# Substitutions in a minibinder against UPF0122 protein DBY25_05265

The target is UPF0122 protein DBY25_05265 from Eubacteriales.

Target sequence: MKGKDLNIALLFDFYGEMLTDKQKDVIDLYYNEDLSLAEIAEHEGISRQGVRDNIKRGESYLLELEEKLHFVENDRALRRMLSEVNELAGAIYTVNDKYVYDNRIKELSLQICKLVERYGEEEES

Starting binder sequence: DEEEEEIQIDAFEQAVDFIKKTIKGMTPKEVISLAIKAAKVILENDGDFEKAKEEIEEIVEEAIEKR

This is the structural model for those sequences.
Amino acid sequence: MKGKDLNIALLFDFYGEMLTDKQKDVIDLYYNEDLSLAEIAEHEGISRQGVRDNIKRGESYLLELEEKLHFVENDRALRRMLSEVNELAGAIYTVNDKYVYDNRIKELSLQICKLVERYGEEEES
Amino acid sequence: DEEEEEIQIDAFEQAVDFIKKTIKGMTPKEVISLAIKAAKVILENDGDFEKAKEEIEEIVEEAIEKR
């Protein structure tokens, strides 16, 4: 996926609760469990054609959701921005530690890093 | 059915828009989870956001208290 670096497994992680139960199960088995269409068909009690149809429809729905809402794209942009903020805060800490020696600057730079770290932990849990 | 999916997406978009304007600082996954609940209320009210609005506000307020 050129220009946006998106894939179905990532879209499923964000939007999977919007799928029907059947689509969710089939997509999960296909992309996360790496089952073949025949294995999924046996597991779900439907034809191989039915599995293909559920995958294609689920994929189209996930892509349409992201095209309209951009949650995945926006999350990745925010994470990149926060990484840059964290790097700048680290640079501020280092300059202060080396040349300025102000405890207020030290504490503020560390607090910024803590806020960035907290965001990453909340999204991963 | 594509028409049913379009109706569901529309309700979901309205819910997302309202939640983002009402609450700041929610993660994307938190917004999606809350928007799913709100979209169901919109659909139960024939897609009429104004009829659903008070119930959605209660859902949003409950989410704020849990944070």

Every structure and outcome here was computed, and none rests on a binding measurement.

## K20R

In the binder's first helix, K20 rested against target F71. The K20R candidate was predicted to bind about as tightly as the starting design, which remained the current lead. R20 made no lasting contact with the target, suggesting that the lysine's contact had contributed little.

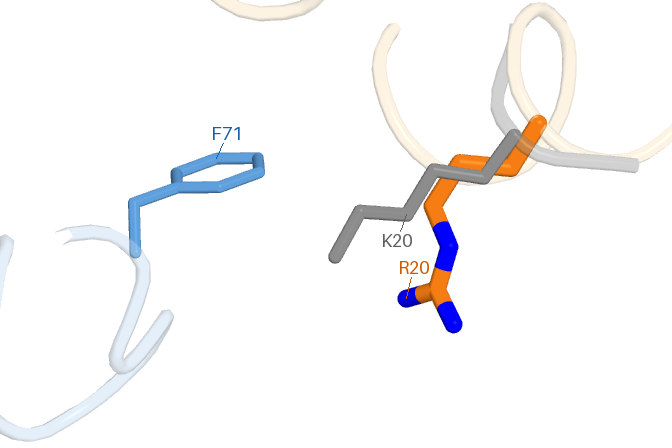
K20R beside target F71, with the old side chain in gray, the new one in orange and target residues in blue. The close-ups each come from a single predicted structure, whose polar contacts are dashed; the description keeps to bonds found in a majority of the models.

## Q8E

Q8, also in the first helix, only grazed target Y61. Predicted engagement of the target intensified with Q8E, and this candidate became the current lead. E8 formed a hydrogen bond with Y61, while binder P28 gained contact with target F71. A carboxylate is a good acceptor for a tyrosine hydroxyl, which may explain the improvement.

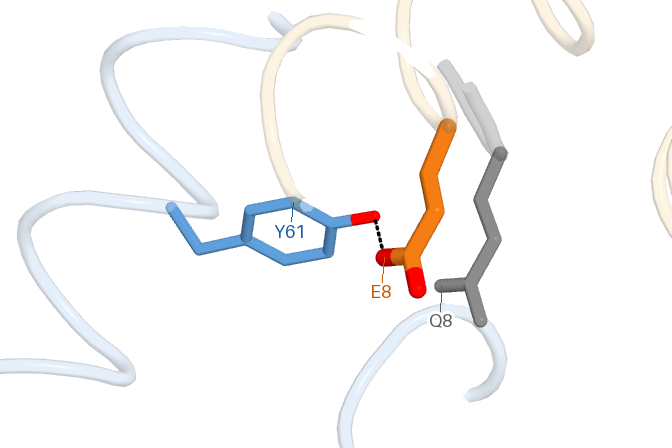
Q8E beside target Y61.

## E13K

First-helix E13 lay against target L69 in the current lead. The E13K candidate lost predicted affinity and was set aside. K13 still reached L69, but binder I9, P28 and K29 lost packing against target L65, F71 and D13, respectively. Placing a positive charge near target K68 may have unsettled the interface.

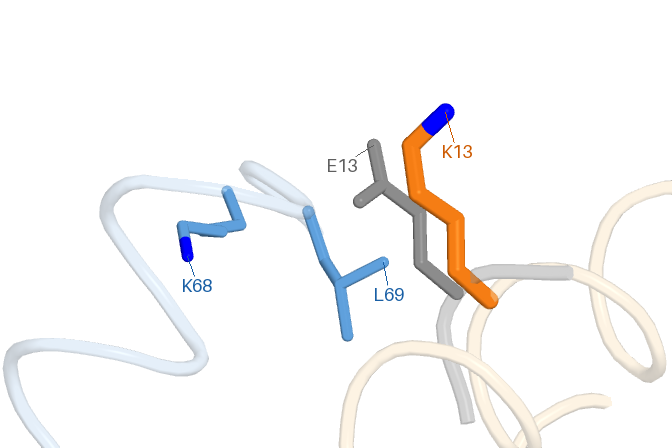
E13K with target K68 and L69.

## I32M

In the second helix, I32 nestled against the target's aromatic F14, Y15 and F71. I32M was predicted to bind more loosely than the current lead and was dropped. Methionine reached the same rings, but neighboring binder P28 lost contact with F14 and F71. The compact, branched isoleucine probably fitted this patch better than a longer, flexible chain.

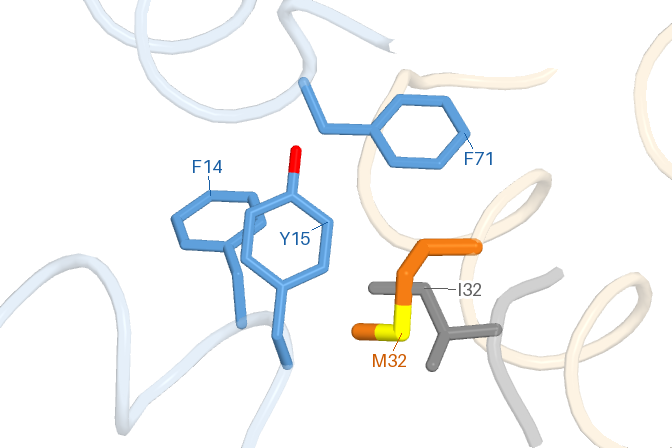
I32M with target F14, Y15 and F71.

## V31S

The adjacent binder residue, V31, also touched target F71. Modelled engagement waned with V31S, which was not kept. The candidate could not be placed reliably on the target, so its contacts were unknown. A small, polar serine would plausibly cover the phenyl ring less well than valine.

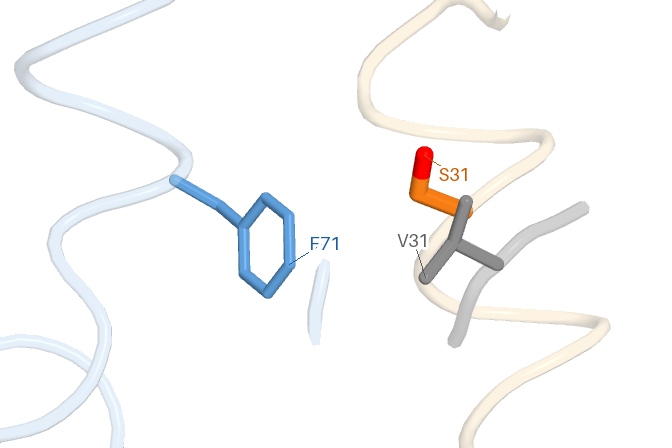
V31S beside target F71.

## E8R

Binder E8 was hydrogen-bonded to target Y61. The E8R candidate lost predicted affinity, so glutamate stayed. R8 merely brushed target M18, T20 and Y61, without the hydrogen bond. Arginine's side chain donates hydrogen bonds rather than accepting them, so this result fitted the idea that position 8 benefited from a strong acceptor.

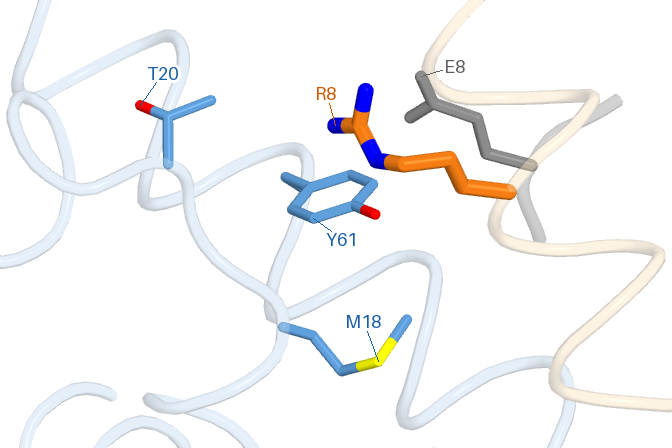
E8R with target M18, T20 and Y61.

## I9Q+K20I

In the first helix, I9 sat against target Y61, E64, L65 and K68, while K20 touched target F71. I9Q+K20I was predicted to bind far more loosely than the current lead and was discarded. No dependable binding arrangement emerged. Putting a polar amide in I9's snug position was a plausible cause, but the effect of K20I could not be separated from it.

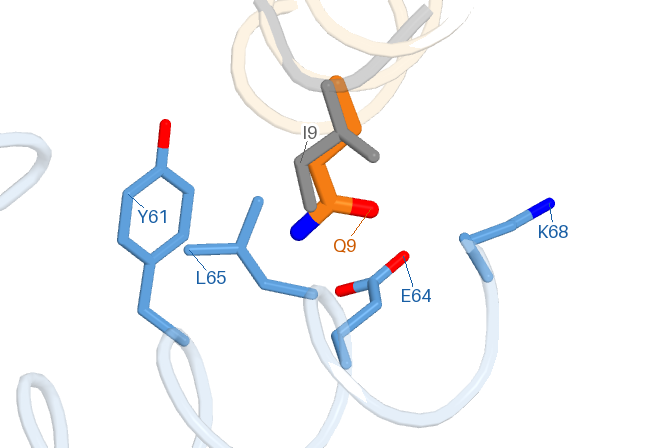
I9Q with target Y61, E64, L65 and K68, the variant overlaid on the earlier design's pose.

## I9Q+P28E

This candidate paired the same substitution at I9 with one at second-helix P28, which contacted target F14 and F71. Predicted engagement fell sharply, and the pair was rejected. Again, the binder's placement was uncertain. The shared I9Q drew suspicion, although a charged glutamate beside aromatic rings could have been costly in its own right.

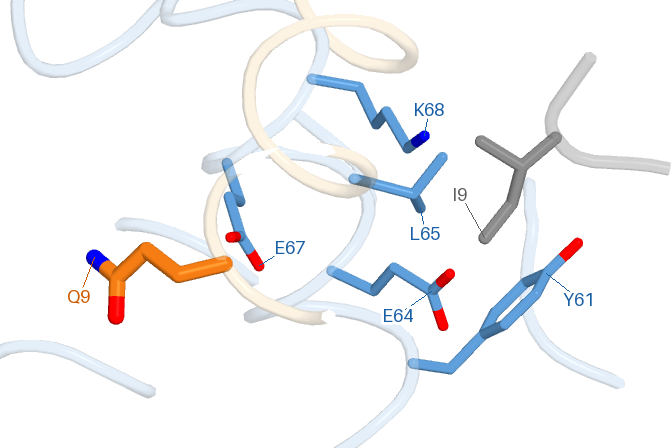
I9Q with target Y61, E64, L65, E67 and K68, the variant overlaid on the earlier design's pose.

## F12W

First-helix F12 occupied a hydrophobic patch formed by target M18, L65 and L69. The F12W candidate roughly kept its predicted affinity, leaving the current lead unchanged. W12 retained M18 and L65 and hydrogen-bonded to target Y61. The binder shifted: its E6 engaged target Q23 and R57, while its E5 and E8 let go of Y61. These gains and losses may have cancelled.

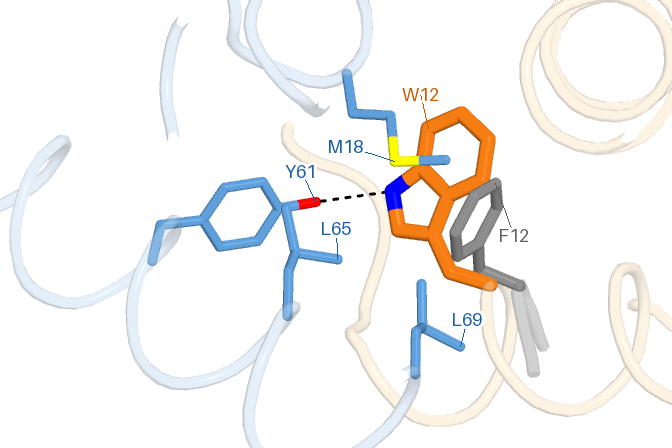
F12W with target M18, Y61, L65 and L69.

## E3P

E3, near the start of the first helix, had no persistent target contact. E3P was predicted to bind more tightly and became the current lead, retaining Q8E. P3 also stayed clear of the target, but binder E6 gained a hydrogen bond to target Q23 and a salt bridge to target R57. Meanwhile, binder E5 released R57 and Y61, and E8 lost its hydrogen bond. Proline restricts the backbone and may have repositioned this end of the binder.

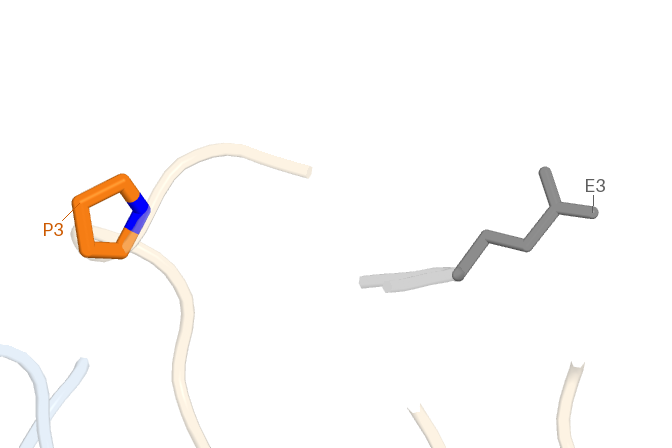
E3P, with the old binder overlaid on the new pose and no target residue near enough to draw.

## E6Q+K29R

Besides bonding to target Q23 and R57, binder E6 now touched target T20 and Y61. Second-helix K29 formed a salt bridge with target D13 and leaned on F14. Predicted engagement waned greatly with E6Q+K29R, and neither substitution was kept. R29 preserved the lysine's contacts, whereas Q6 only skimmed target E64 and K68, and binder I7 lost its backbone hydrogen bond with target M18. This pointed toward E6Q without isolating it.

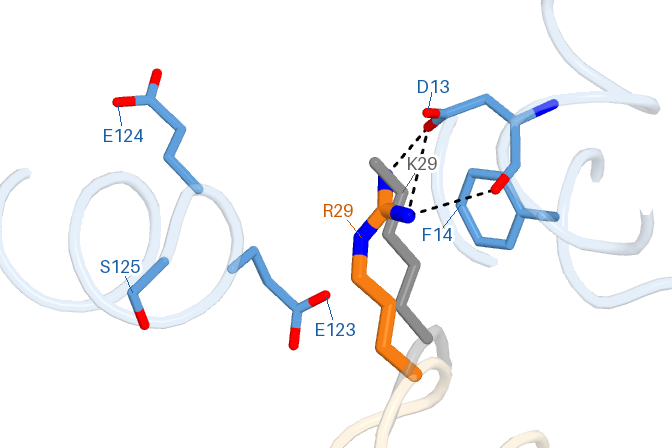
K29R with target D13, F14, E123, E124 and S125.

## E6K

Here E6, the salt-bridge partner of target R57, was replaced alone. The E6K candidate lost a great deal of predicted affinity and was discarded. K6 found no stable partner, and the backbone bond between binder I7 and target M18 disappeared. Reversing the charge probably turned attraction to R57 into repulsion.

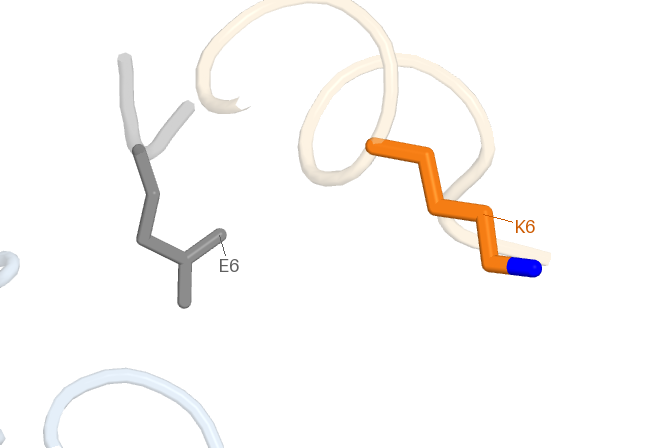
E6K, with the old binder overlaid on the new pose and no target residue near enough to draw.

## E6R

Arginine was next to replace E6 at its site beside target Q23 and R57. E6R was predicted to bind far more loosely than the current lead and was dropped. R6 made no lasting contact, and the same I7 backbone bond vanished. Every replacement tried here removed the negative charge, suggesting that this arrangement depended on the carboxylate.

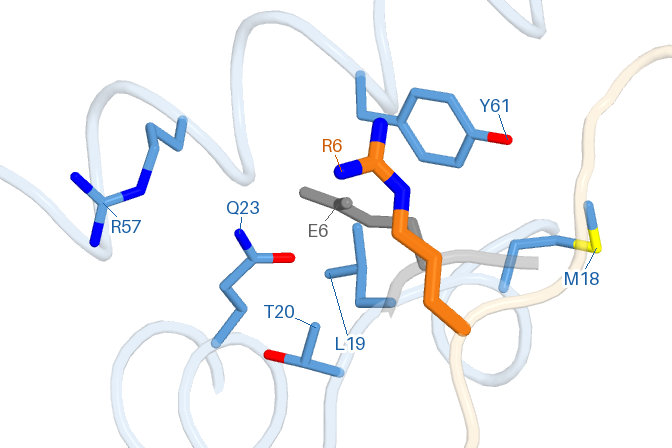
E6R with target M18, L19, T20, Q23, R57 and Y61.

## E2T+F12L

E2, in the binder's N-terminal loop, had no regular target partner, while F12 contacted target M18, L65, L69 and F71. Predicted engagement intensified with E2T+F12L, and both joined E3P and Q8E in the current lead. T2 stayed off the target, and L12 touched M18 and L69.

The binder moved again. Its E5 and E8 returned to target Y61, although E5 now lay near the like-charged target E64, and its E6 released target Q23 and R57. The smaller leucine may have let the helix settle differently, but neither substitution could be credited alone.

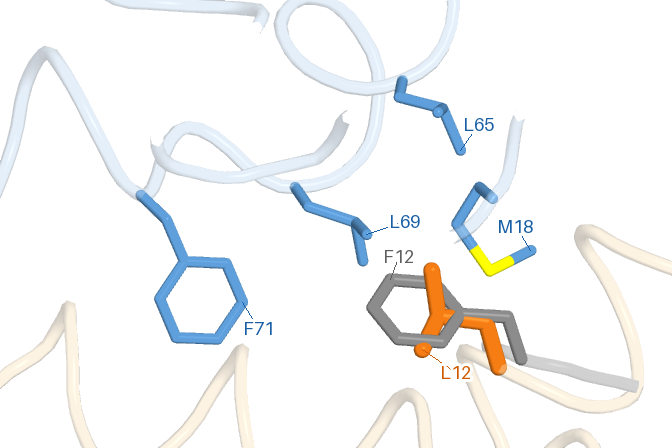
F12L with target M18, L65, L69 and F71.

## A38G

Second-helix A38 had no consistent contact with the target. The A38G candidate lost predicted affinity and was not kept. G38 made no contact either, yet binder E6 returned to target Q23 and R57 as E5 and E8 left Y61. Glycine tends to destabilize helices, so the cost may have arisen within the binder's own fold.

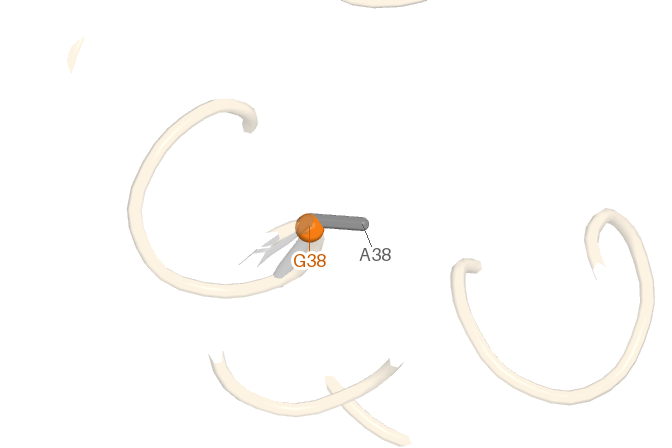
A38G, with no target residue near enough to draw.

## E62K

E62, in the binder's third helix, lacked a lasting target contact. The predicted binding of E62K was essentially indistinguishable from that of the current lead, which stayed in place. K62 likewise found no partner, so the charge reversal probably lay too far from the interface to matter.

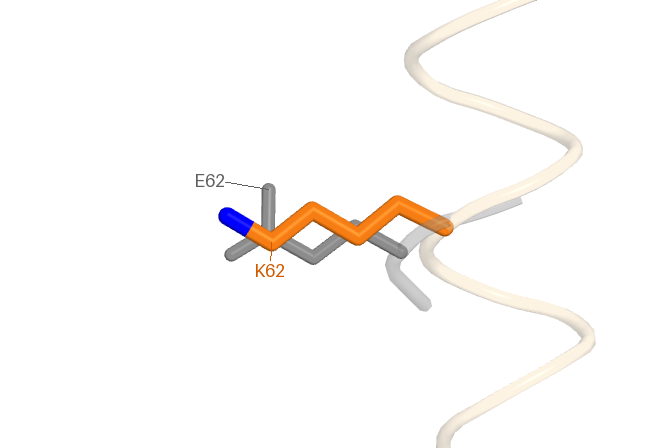
E62K, with no target residue near enough to draw.

## I36D

Second-helix I36 fitted against target Y15, E17 and M18. Modelled engagement dropped steeply with I36D, which was rejected. D36 retained only M18, and binder K40 lost its hydrogen bond to the backbone of E17. Aspartate probably both removed useful nonpolar surface and brought a negative charge close to E17.

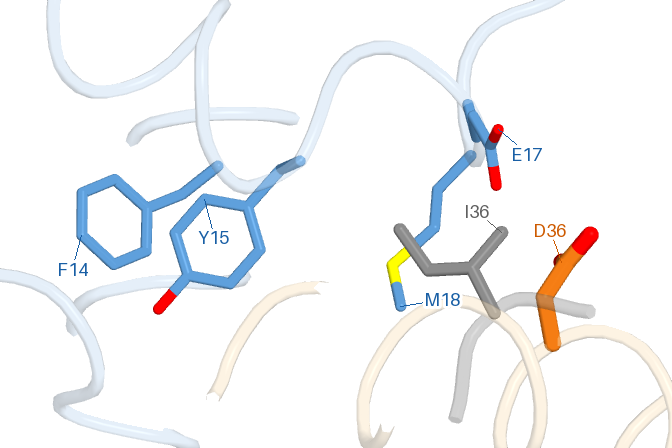
I36D with target F14, Y15, E17 and M18.

## I9E+I36T

This candidate replaced I9, which lay against target Y61, E64 and K68, and I36, which met target Y15, E17 and M18. I9E+I36T lost much of its predicted affinity and was discarded. No trustworthy model of the complex emerged. Both substitutions made a hydrophobic contact more polar, consistent with earlier losses at these positions, though their separate costs remained unknown.

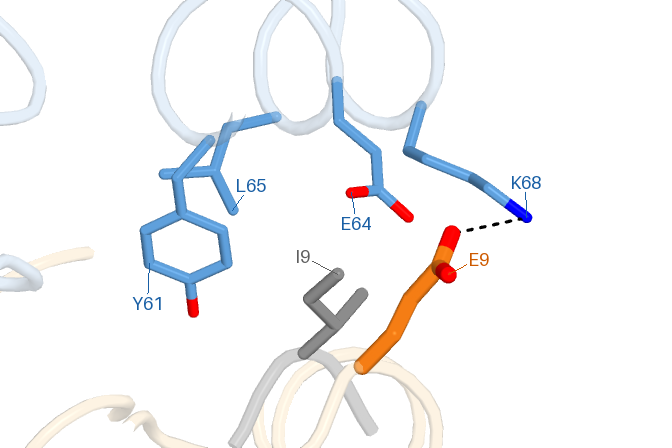
I9E with target Y61, E64, L65 and K68.

## M26K

M26, in the loop before the second helix, had no sustained target contact. M26K was predicted to bind about as tightly as the current lead and was not adopted. K26 did not engage the target, and a new contact between binder K29 and target E123 brought no evident benefit.

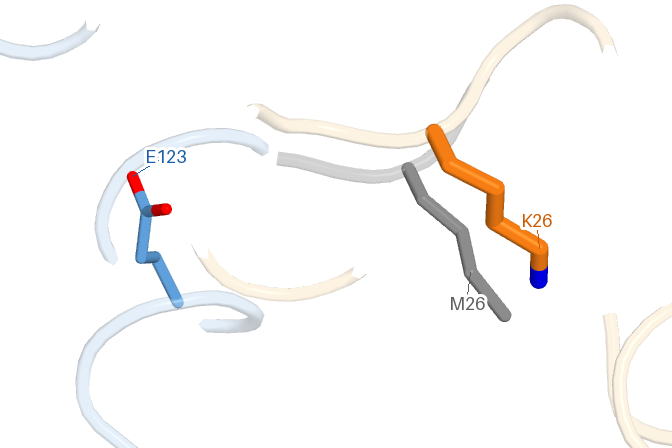
M26K beside target E123.

## The resulting design

The best design carried E2T+E3P+Q8E+F12L. It was predicted to bind far better than the starting design, and its interface was modelled with confidence.

Final binder sequence: DTPEEEIEIDALEQAVDFIKKTIKGMTPKEVISLAIKAAKVILENDGDFEKAKEEIEEIVEEAIEKR

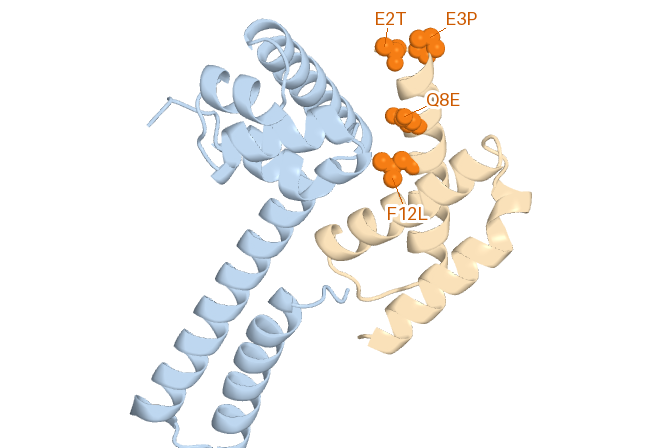
The final complex, with the target in pale blue, the binder in pale orange and side chains that differ from the start as orange spheres.

## What this target wants from a binder

The predictions favored a hydrophobic center. Binder V31 and I32 covered target F71, with I32 also reaching F14 and Y15, while I36 met Y15, E17 and M18. Branched nonpolar side chains suited these positions, and even methionine fell short at 32. Binder I9, against target Y61, E64 and K68, appeared similarly important, although it was never changed alone. Position 12 accommodated different hydrophobic side chains beside target M18, with leucine favored in combination with T2.

Around this center, the models favored glutamate at binder position 8 for target Y61, and at position 6 when it faced target R57. Binder K29 and K40 formed salt bridges with target D13 and E17, though their value was not isolated. Proline at position 3 helped, apparently indirectly, while the substitutions made alone at 20, 26 and 62 changed little.

The predictions argued against positive charge at binder positions 6, 8 and 13, polar replacements at 9, 31 and 36, and glycine at 38 in the second helix.